Side-chain substitutions in a nanobody designed against a branched-chain amino acid ABC transporter substrate-binding protein

The starting design is a nanobody (VHH) of 117 residues, modelled against a largely helical face of a branched-chain amino acid ABC transporter substrate-binding protein from Bacillota. Every structure and outcome described here is a computed prediction, not an experimental result.

Target sequence: MSIIETNKIDAMGISKDEEGLILMLADHLDWKNEPEHLTLLQDKINAYLGFIESNQHSDTYPNIVFEYYVIDVRFKYKATENCLKFFEAINTQLREFNIQVVKSED

Starting design: QLQLVESGGGLVQAGGSLRLSCTASGSYFWIGWFRQGPGKEREFVASILWDGGVIYYVDSVKGRFTISRDNAKNTLYLQMNSLKSEDTAVYYCAAYELIWGPGYDHWGKGTRVTVSS

A model of the two together, with the target as the first chain:
């Protein structure tokens, strides 16, 4: 799965404290076209937010009410400074919904 | 509900300058300029993030065009210098209104720029 397939959830799981839902997003694109890359990433994040808002995770976890949600973006190519600023801008607007977007560079 | 109104287009000689304005009626996440030349597809020109933290330009205008904002007037500007005949186009202001919206889905009606040689 990649960010080109903007309408799909790549993976999800329950957080270690069992109170949150972690949604994983694989980003396999390099940064040669940064503006296009950030637009595609935003489109994929929007699909994830729609999944959360529609409560579609209840098909998998029917007896769990999550306190928070994390969209964990896993980059093949290290996130740029502008991508980090973009995440800060997103998280500023998502704060009131108990949703955050984070990066993983493992 | 978000409305975008462009102004500032006109006829200008090559090498000249022009400043486009776009007034927004509400909030946005990205806002920017696109253009469509005669017989061509619409192309990206420049964009800016809502907090001013990220700015992009297409390579063909880099160094000649400058995007900026006046937050008090909720107005976006495009300063166009060293204009060339290939810059002739209808210029559109466009916005990606919400962080989880359907992309650039708010468009102005456009303002025509004609660069004469």
């Amino acid at each position: 799965m990649s960010i080109i397939e903007t309408n799909k959830i790549d993976a999800m799981g329950i957080s270690k404290d069992e109170e949150g839902l972690i949604l994983m997003l694989a980003d396999h694109l390099d940064w040669k076209n940064e503006p296009e890359h950030l637009t595609l990433l935003q489109d994929k994040i929007n699909a994830y937010l729609g999944f959360i808002e529609s409560n579609q995770h209840s098909d998998t976890y029917p007896n769990i009410v999550f306190e928070y949600y994390v969209i964990d973006v896993r980059f093949k190519y290290k996130a740029t400074e502008n991508c980090l600023k973009f995440f800060e801008a997103i998280n500023t607007q998502l704060r009131e919904f108990n949703i955050q977007v984070v990066k993983s560079e493992d | 509900q978000l409305q975008l109104v462009e102004s500032g287009g006109g006829l200008v000689q090559a090498g000249g300058s022009l400043r486009l304005s776009c007034t927004a009626s509400g909030s946005y996440f990205w806002i920017g300029w696109f253009r469509q030349g005669p017989g061509k597809e619409r192309e990206f020109v420049a964009s800016i993030l809502w907090d001013g933290g990220v700015i992009y330009y297409v390579d063909s205008v880099k160094g000649r065009f400058t995007i900026s904002r006046d937050n008090a007037k909720n107005t976006l500007y495009l300063q166009m210098n060293s204009l060339k005949s290939e810059d002739t186009a209808v210029y559109y202001c466009a916005a990606y209104e919400l962080i989880w919206g359907p992309g650039y889905d708010h468009w102005g009606k456009g303002t025509r720029v004609t660069v004469s040689s």

Residues are numbered sequentially along each chain, not by an antibody scheme. The binder's Phe29 and Trp30 sit against target Gln42 and Phe86, and its Leu49 and Trp50 lie over target Ala89. Binder Val54 meets target Asn82, while binder Tyr56 reaches target Glu34, Pro35 and Leu38. The third binding loop, CDR3, hydrogen-bonds to target Asp43 and Asn46 and sets its Ile99 and Trp100 against a hydrophobic patch that includes target Leu49, Leu94 and Phe97. Each variant is compared with the working design, the best one so far.

1. If Leu98 to Gly is applied to the binder, predicted binding goes up. Leucine at this CDR3 position only grazes target Gln42, and glycine brushes both Gln42 and Asn46. Such light contacts do not explain the gain, though glycine may let the loop settle more easily. Gly98 is carried forward.

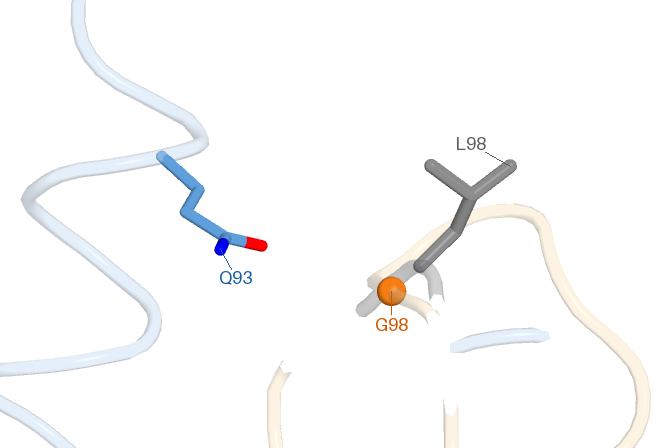
Binder Leu98 (gray) to Gly (orange), with target Gln93 in blue. These views use one predicted model apiece and draw its polar contacts as dashes; some don't hold up in repeat predictions, and the text doesn't count them.

2. There is reason to expect that Gly103 to Leu makes binding to the target far weaker. The glycine lies just within reach of target Asp43, and with leucine the binder has no reliable placement. A bulky side chain may crowd this polar spot or disfavor a backbone shape that glycine permits.

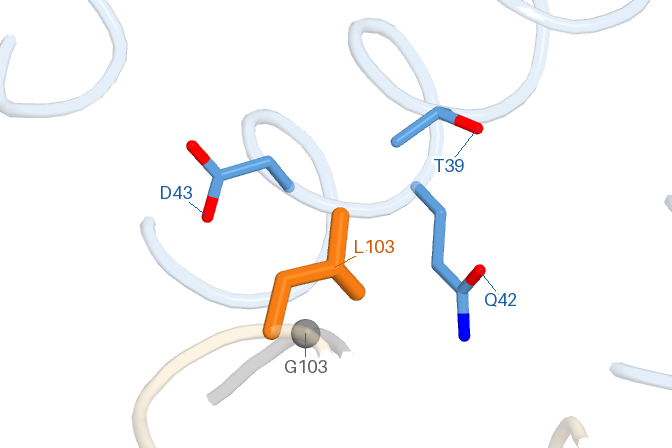
Gly103 to Leu, with target Thr39, Gln42 and Asp43.

3. Trp100 to Leu makes predicted binding much weaker. Tryptophan spans target Leu49, Glu53 and Phe97, whereas the leucine variant cannot be positioned with confidence. Hydrophobic character alone seems insufficient, and the patch probably needs the breadth of the indole ring.

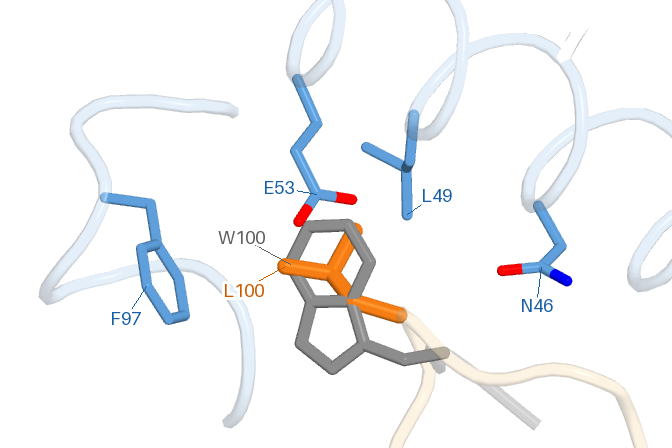
Trp100 to Leu, with target Asn46, Leu49, Glu53 and Phe97.

4. If Val54 is changed to Asn, binding is predicted to fall sharply. In the working design, valine rests against target Asn82 and Lys85; with asparagine, the bound arrangement is uncertain. A polar amide is plausibly a poor replacement for methyl groups lying along those side chains.

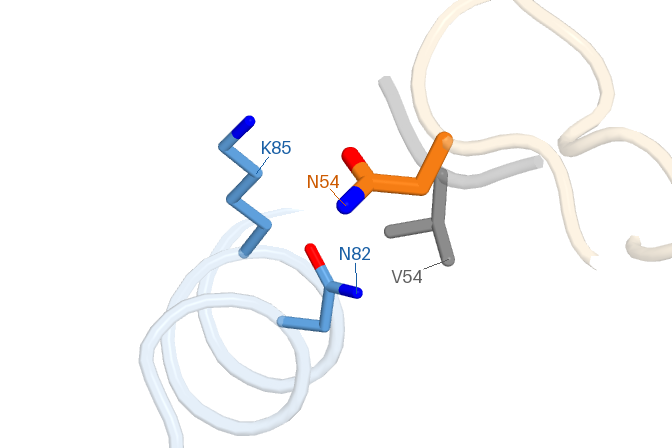
Val54 to Asn, laid onto the working design's pose, with target Asn82 and Lys85.

5. There is reason to expect that Tyr96 to Phe greatly weakens binding. Tyrosine leans on target Gln42 and hydrogen-bonds to Asp43 and Asn46, while phenylalanine yields no dependable complex. Only the hydroxyl is removed, which suggests that its hydrogen bonding helps anchor CDR3.

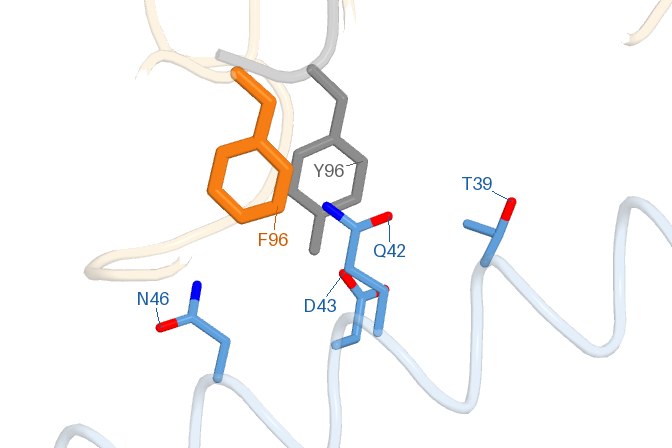
Tyr96 to Phe, with target Thr39, Gln42, Asp43 and Asn46.

6. Tyr96 to Arg makes modelled binding far weaker. Arginine could in principle pair with target Asp43, but no trustworthy pose emerges. Its flexible, charged chain apparently cannot reproduce the way tyrosine covers target Gln42 while bonding to Asp43 and Asn46.

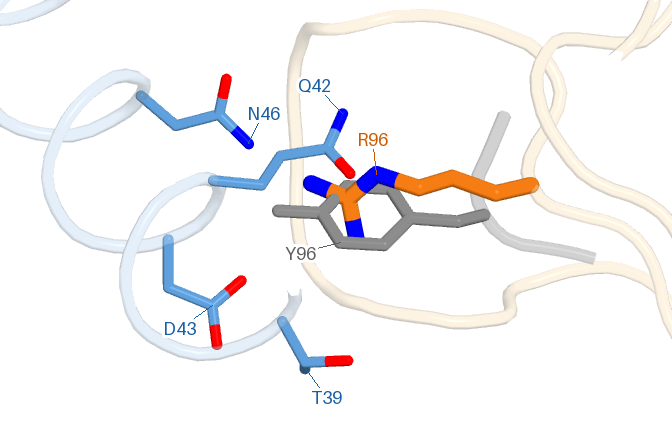
Tyr96 to Arg, with target Thr39, Gln42, Asp43 and Asn46.

7. If Val54 to Ser is applied, computed binding drops steeply. Valine's fit against target Asn82 and Lys85 gives way to an unresolved placement. Serine and asparagine differ in size yet fare alike, pointing to lost nonpolar packing as the likely cost.

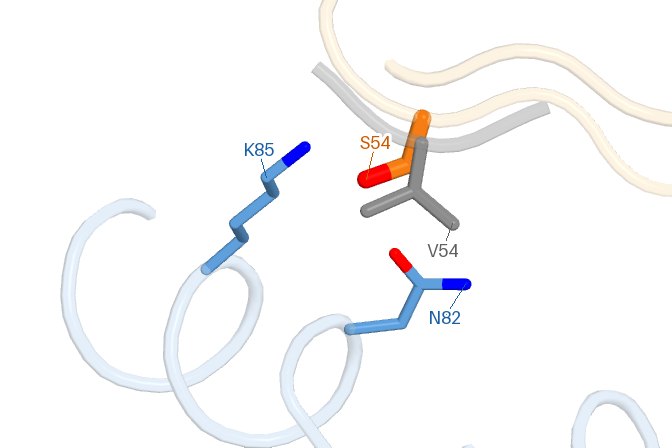
Val54 to Ser, laid onto the working design's pose, with target Asn82 and Lys85.

8. Tyr96 to Ser can be expected to make binding much weaker. The variant has no well-defined position on the target. Serine keeps a hydroxyl but probably holds it too near the backbone to reach target Asp43 and Asn46, and it offers no ring to Gln42.

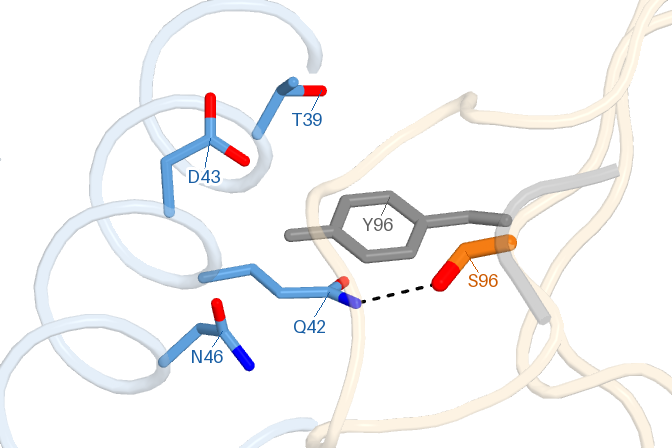
Tyr96 to Ser, with target Thr39, Gln42, Asp43 and Asn46.

9. Tyr56 to Arg makes predicted binding weaker. Tyrosine hydrogen-bonds to target Glu34 and lies against Glu34, Pro35 and Leu38. Arginine stays on target Pro35 and bonds to its backbone and to Thr39, but forms no salt bridge with Glu34. The new bonds may not repay the cost of confining a long, charged side chain.

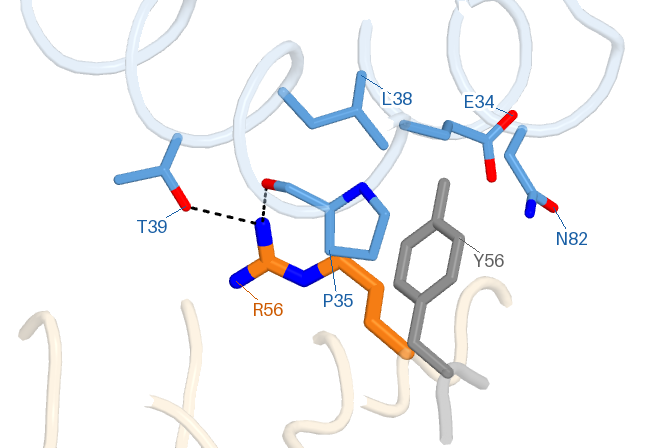
Tyr56 to Arg, with target Glu34, Pro35, Leu38 and Thr39.

10. If Gly101 is replaced by Ser, modelled binding goes down. Both residues hydrogen-bond through their backbone to target Asn46, but in the variant binder Tyr96 loses its hydrogen bond to target Asp43. The added side chain may shift the loop enough to disturb that anchor.

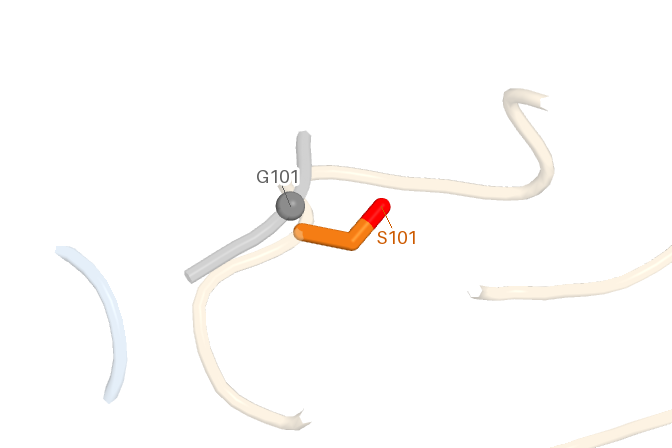
Gly101 to Ser, with no target residue near enough to be drawn.

11. There is reason to expect that Ile99 to Ser makes binding far weaker. Isoleucine nestles among target Leu49, Gln93 and Leu94, with its backbone bonded to Asn46. The serine variant finds no convincing pose, presumably because a small polar group leaves this mostly hydrophobic surface unfilled.

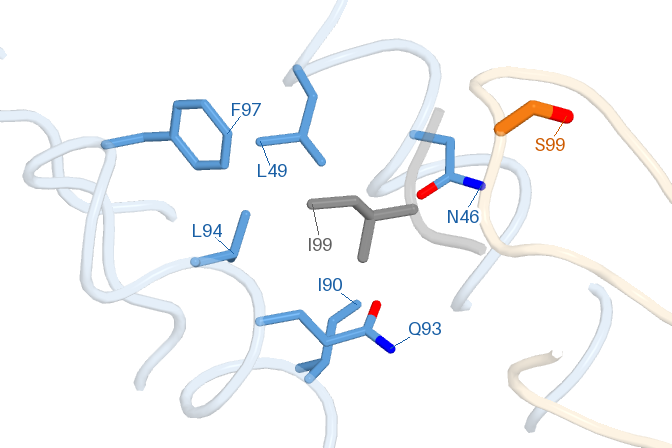
Ile99 to Ser, laid onto the working design's pose, with target Asn46, Leu49, Gln93 and Leu94.

12. Tyr56 to Lys makes computed binding much weaker. Tyrosine's contacts with target Glu34, Pro35 and Leu38 are replaced by no reliable arrangement. Together with the arginine variant, this suggests that long, positive side chains suit the position poorly despite the nearby glutamate.

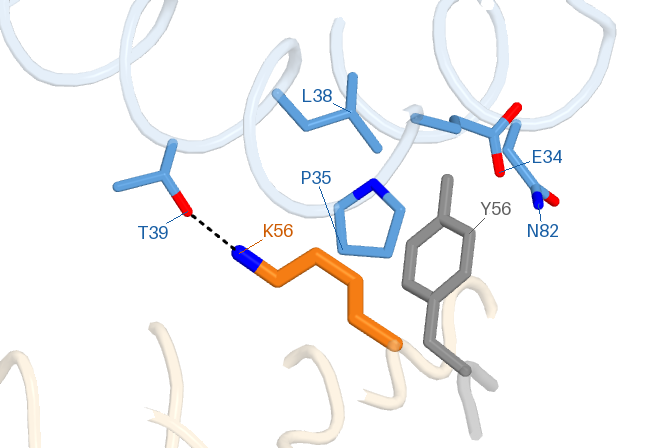
Tyr56 to Lys, with target Glu34, Pro35, Leu38 and Thr39.

13. If Pro102 to Arg is applied, predicted binding rises substantially. Proline has no persistent contact with the target, and arginine only skims target Thr6 and Asp43, but binder Gly103 gains a backbone hydrogen bond to Asp43. Removing the proline ring may free the loop to form this bond, and a positive charge near the aspartate may also help. Arg102 joins Gly98 in the working design.

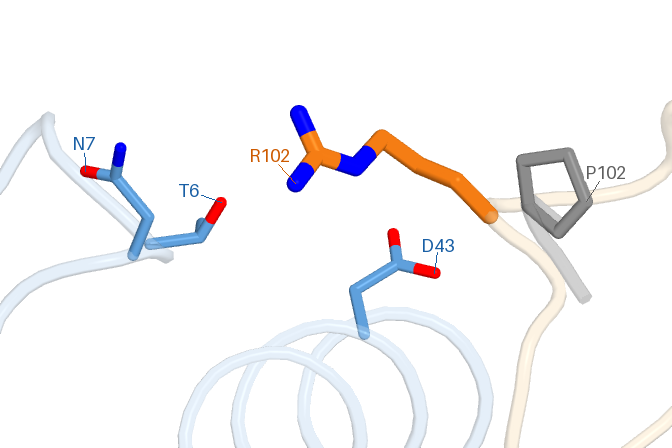
Pro102 to Arg, with target Thr6, Asn7 and Asp43.

14. There is reason to expect that Tyr56 to Val makes binding stronger. Valine keeps the contact with target Pro35 but gives up Glu34 and Leu38, while binder Leu49 gains packing against target Phe86. Binder Tyr96 loses its contact with target Thr39 and its bond to the Asp43 backbone, and binder Ile99 leaves target Leu94. These changes do not readily explain the gain, although a compact, uncharged residue may let the binder seat more comfortably. Val56 is carried forward.

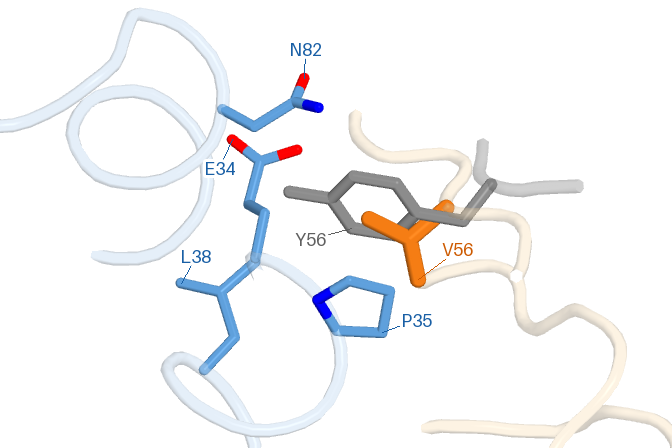
Tyr56 to Val, with target Glu34, Pro35, Leu38 and Asn82.

15. Gly53 to Ser makes predicted binding essentially no different. Glycine lightly touches target Asn82 and Lys85, and serine makes similarly glancing contact with Lys85 and Ala89. The position appears peripheral, and the working design keeps glycine.

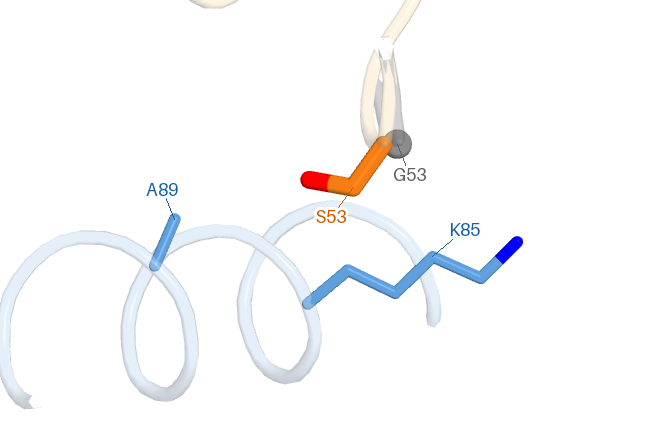
Gly53 to Ser, with target Lys85 and Ala89.

16. If Ile99 is changed to Thr, binding is expected to go down. Isoleucine now rests on target Leu49 and Ile90; threonine keeps Leu49, loses Ile90 and makes a backbone hydrogen bond to Asn46. Binder Trp50 also gains contact with target Gln93. As with serine, reduced hydrophobic bulk is the probable cost, and the added contacts do not appear to offset it.

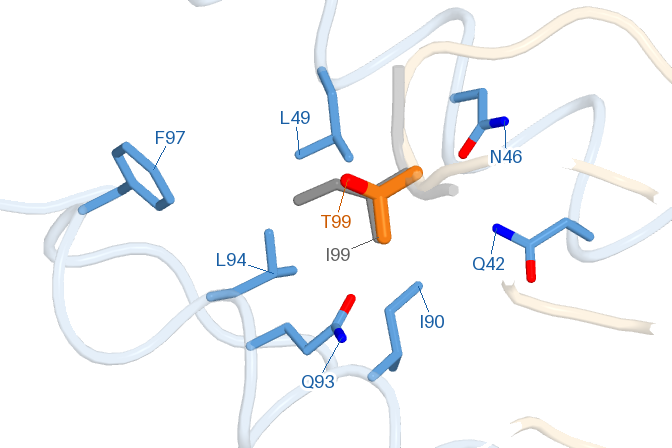
Ile99 to Thr, with target Asn46, Leu49, Ile90 and Gln93.

17. There is reason to expect that Tyr96 to His makes binding far weaker. Histidine retains the packing against target Gln42 and hydrogen-bonds to Gln42 and Asn46, but lacks tyrosine's hold on Asp43. Binder Trp30 also loses contact with target Leu38, and binder Gly98 loses its backbone bond to target Asn46. The shorter side chain seems unable to bridge Asp43 and Asn46, with effects that spread across the interface.

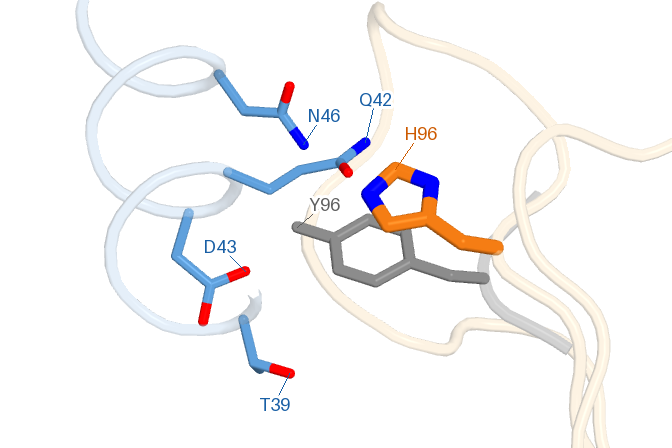
Tyr96 to His, with target Thr39, Gln42, Asp43 and Asn46.

18. Ile99 to Leu leaves modelled binding about the same. Leucine keeps target Ile90, trades target Leu49 for Leu94 and bonds through its backbone to Asn46. Binder Trp50 gains contact with target Gln93, while binder Trp100 loses target Phe97. The exchanges appear to balance for a hydrophobic residue of equal size, and Ile99 is retained.

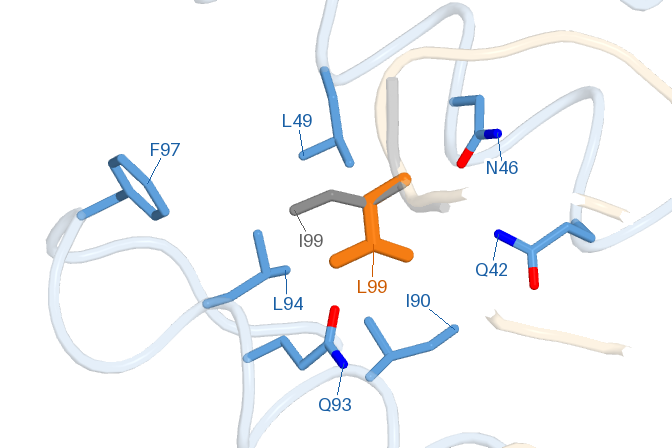
Ile99 to Leu, with target Asn46, Leu49, Ile90, Leu94 and Phe97.

The best design overall is variant 14, which combines Leu98 to Gly, Pro102 to Arg and Tyr56 to Val. It is predicted to bind far better than the starting design, and its interface is modelled with confidence.

Final design: QLQLVESGGGLVQAGGSLRLSCTASGSYFWIGWFRQGPGKEREFVASILWDGGVIVYVDSVKGRFTISRDNAKNTLYLQMNSLKSEDTAVYYCAAYEGIWGRGYDHWGKGTRVTVSS

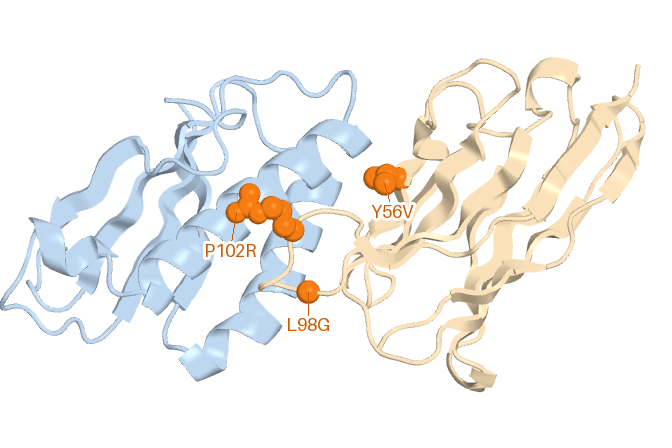
The final complex, with the target in pale blue, the binder in pale orange and the side chains that differ from the start as orange spheres.

The predictions favor a binder whose CDR3 serves both a polar and a hydrophobic part of the target. At target Gln42, Asp43 and Asn46, they favor tyrosine at binder position 96, where Phe, Arg, Ser and His all fare far worse. The binder's Gly98, Gly101 and Gly103 add backbone hydrogen bonds there, and each is preferred to the larger residue tested, while arginine is preferred to proline at 102. Over target Leu49, Ile90 and Phe97, the preference is for Ile or Leu at binder position 99 and tryptophan at 100, avoiding small polar residues at the former and leucine at the latter.

Outside CDR3, the predictions favor compact nonpolar residues at binder positions 54 and 56, with valine facing target Asn82, Lys85 and Phe86 from the first and Pro35 from the second. They disfavor Asn or Ser at 54 and long, positive side chains at 56, whereas position 53 tolerates serine. The binder's Phe29, Trp30, Phe44, Leu49 and Trp50 complete the modelled interface with aromatic and aliphatic packing, although no variant tests what those positions require.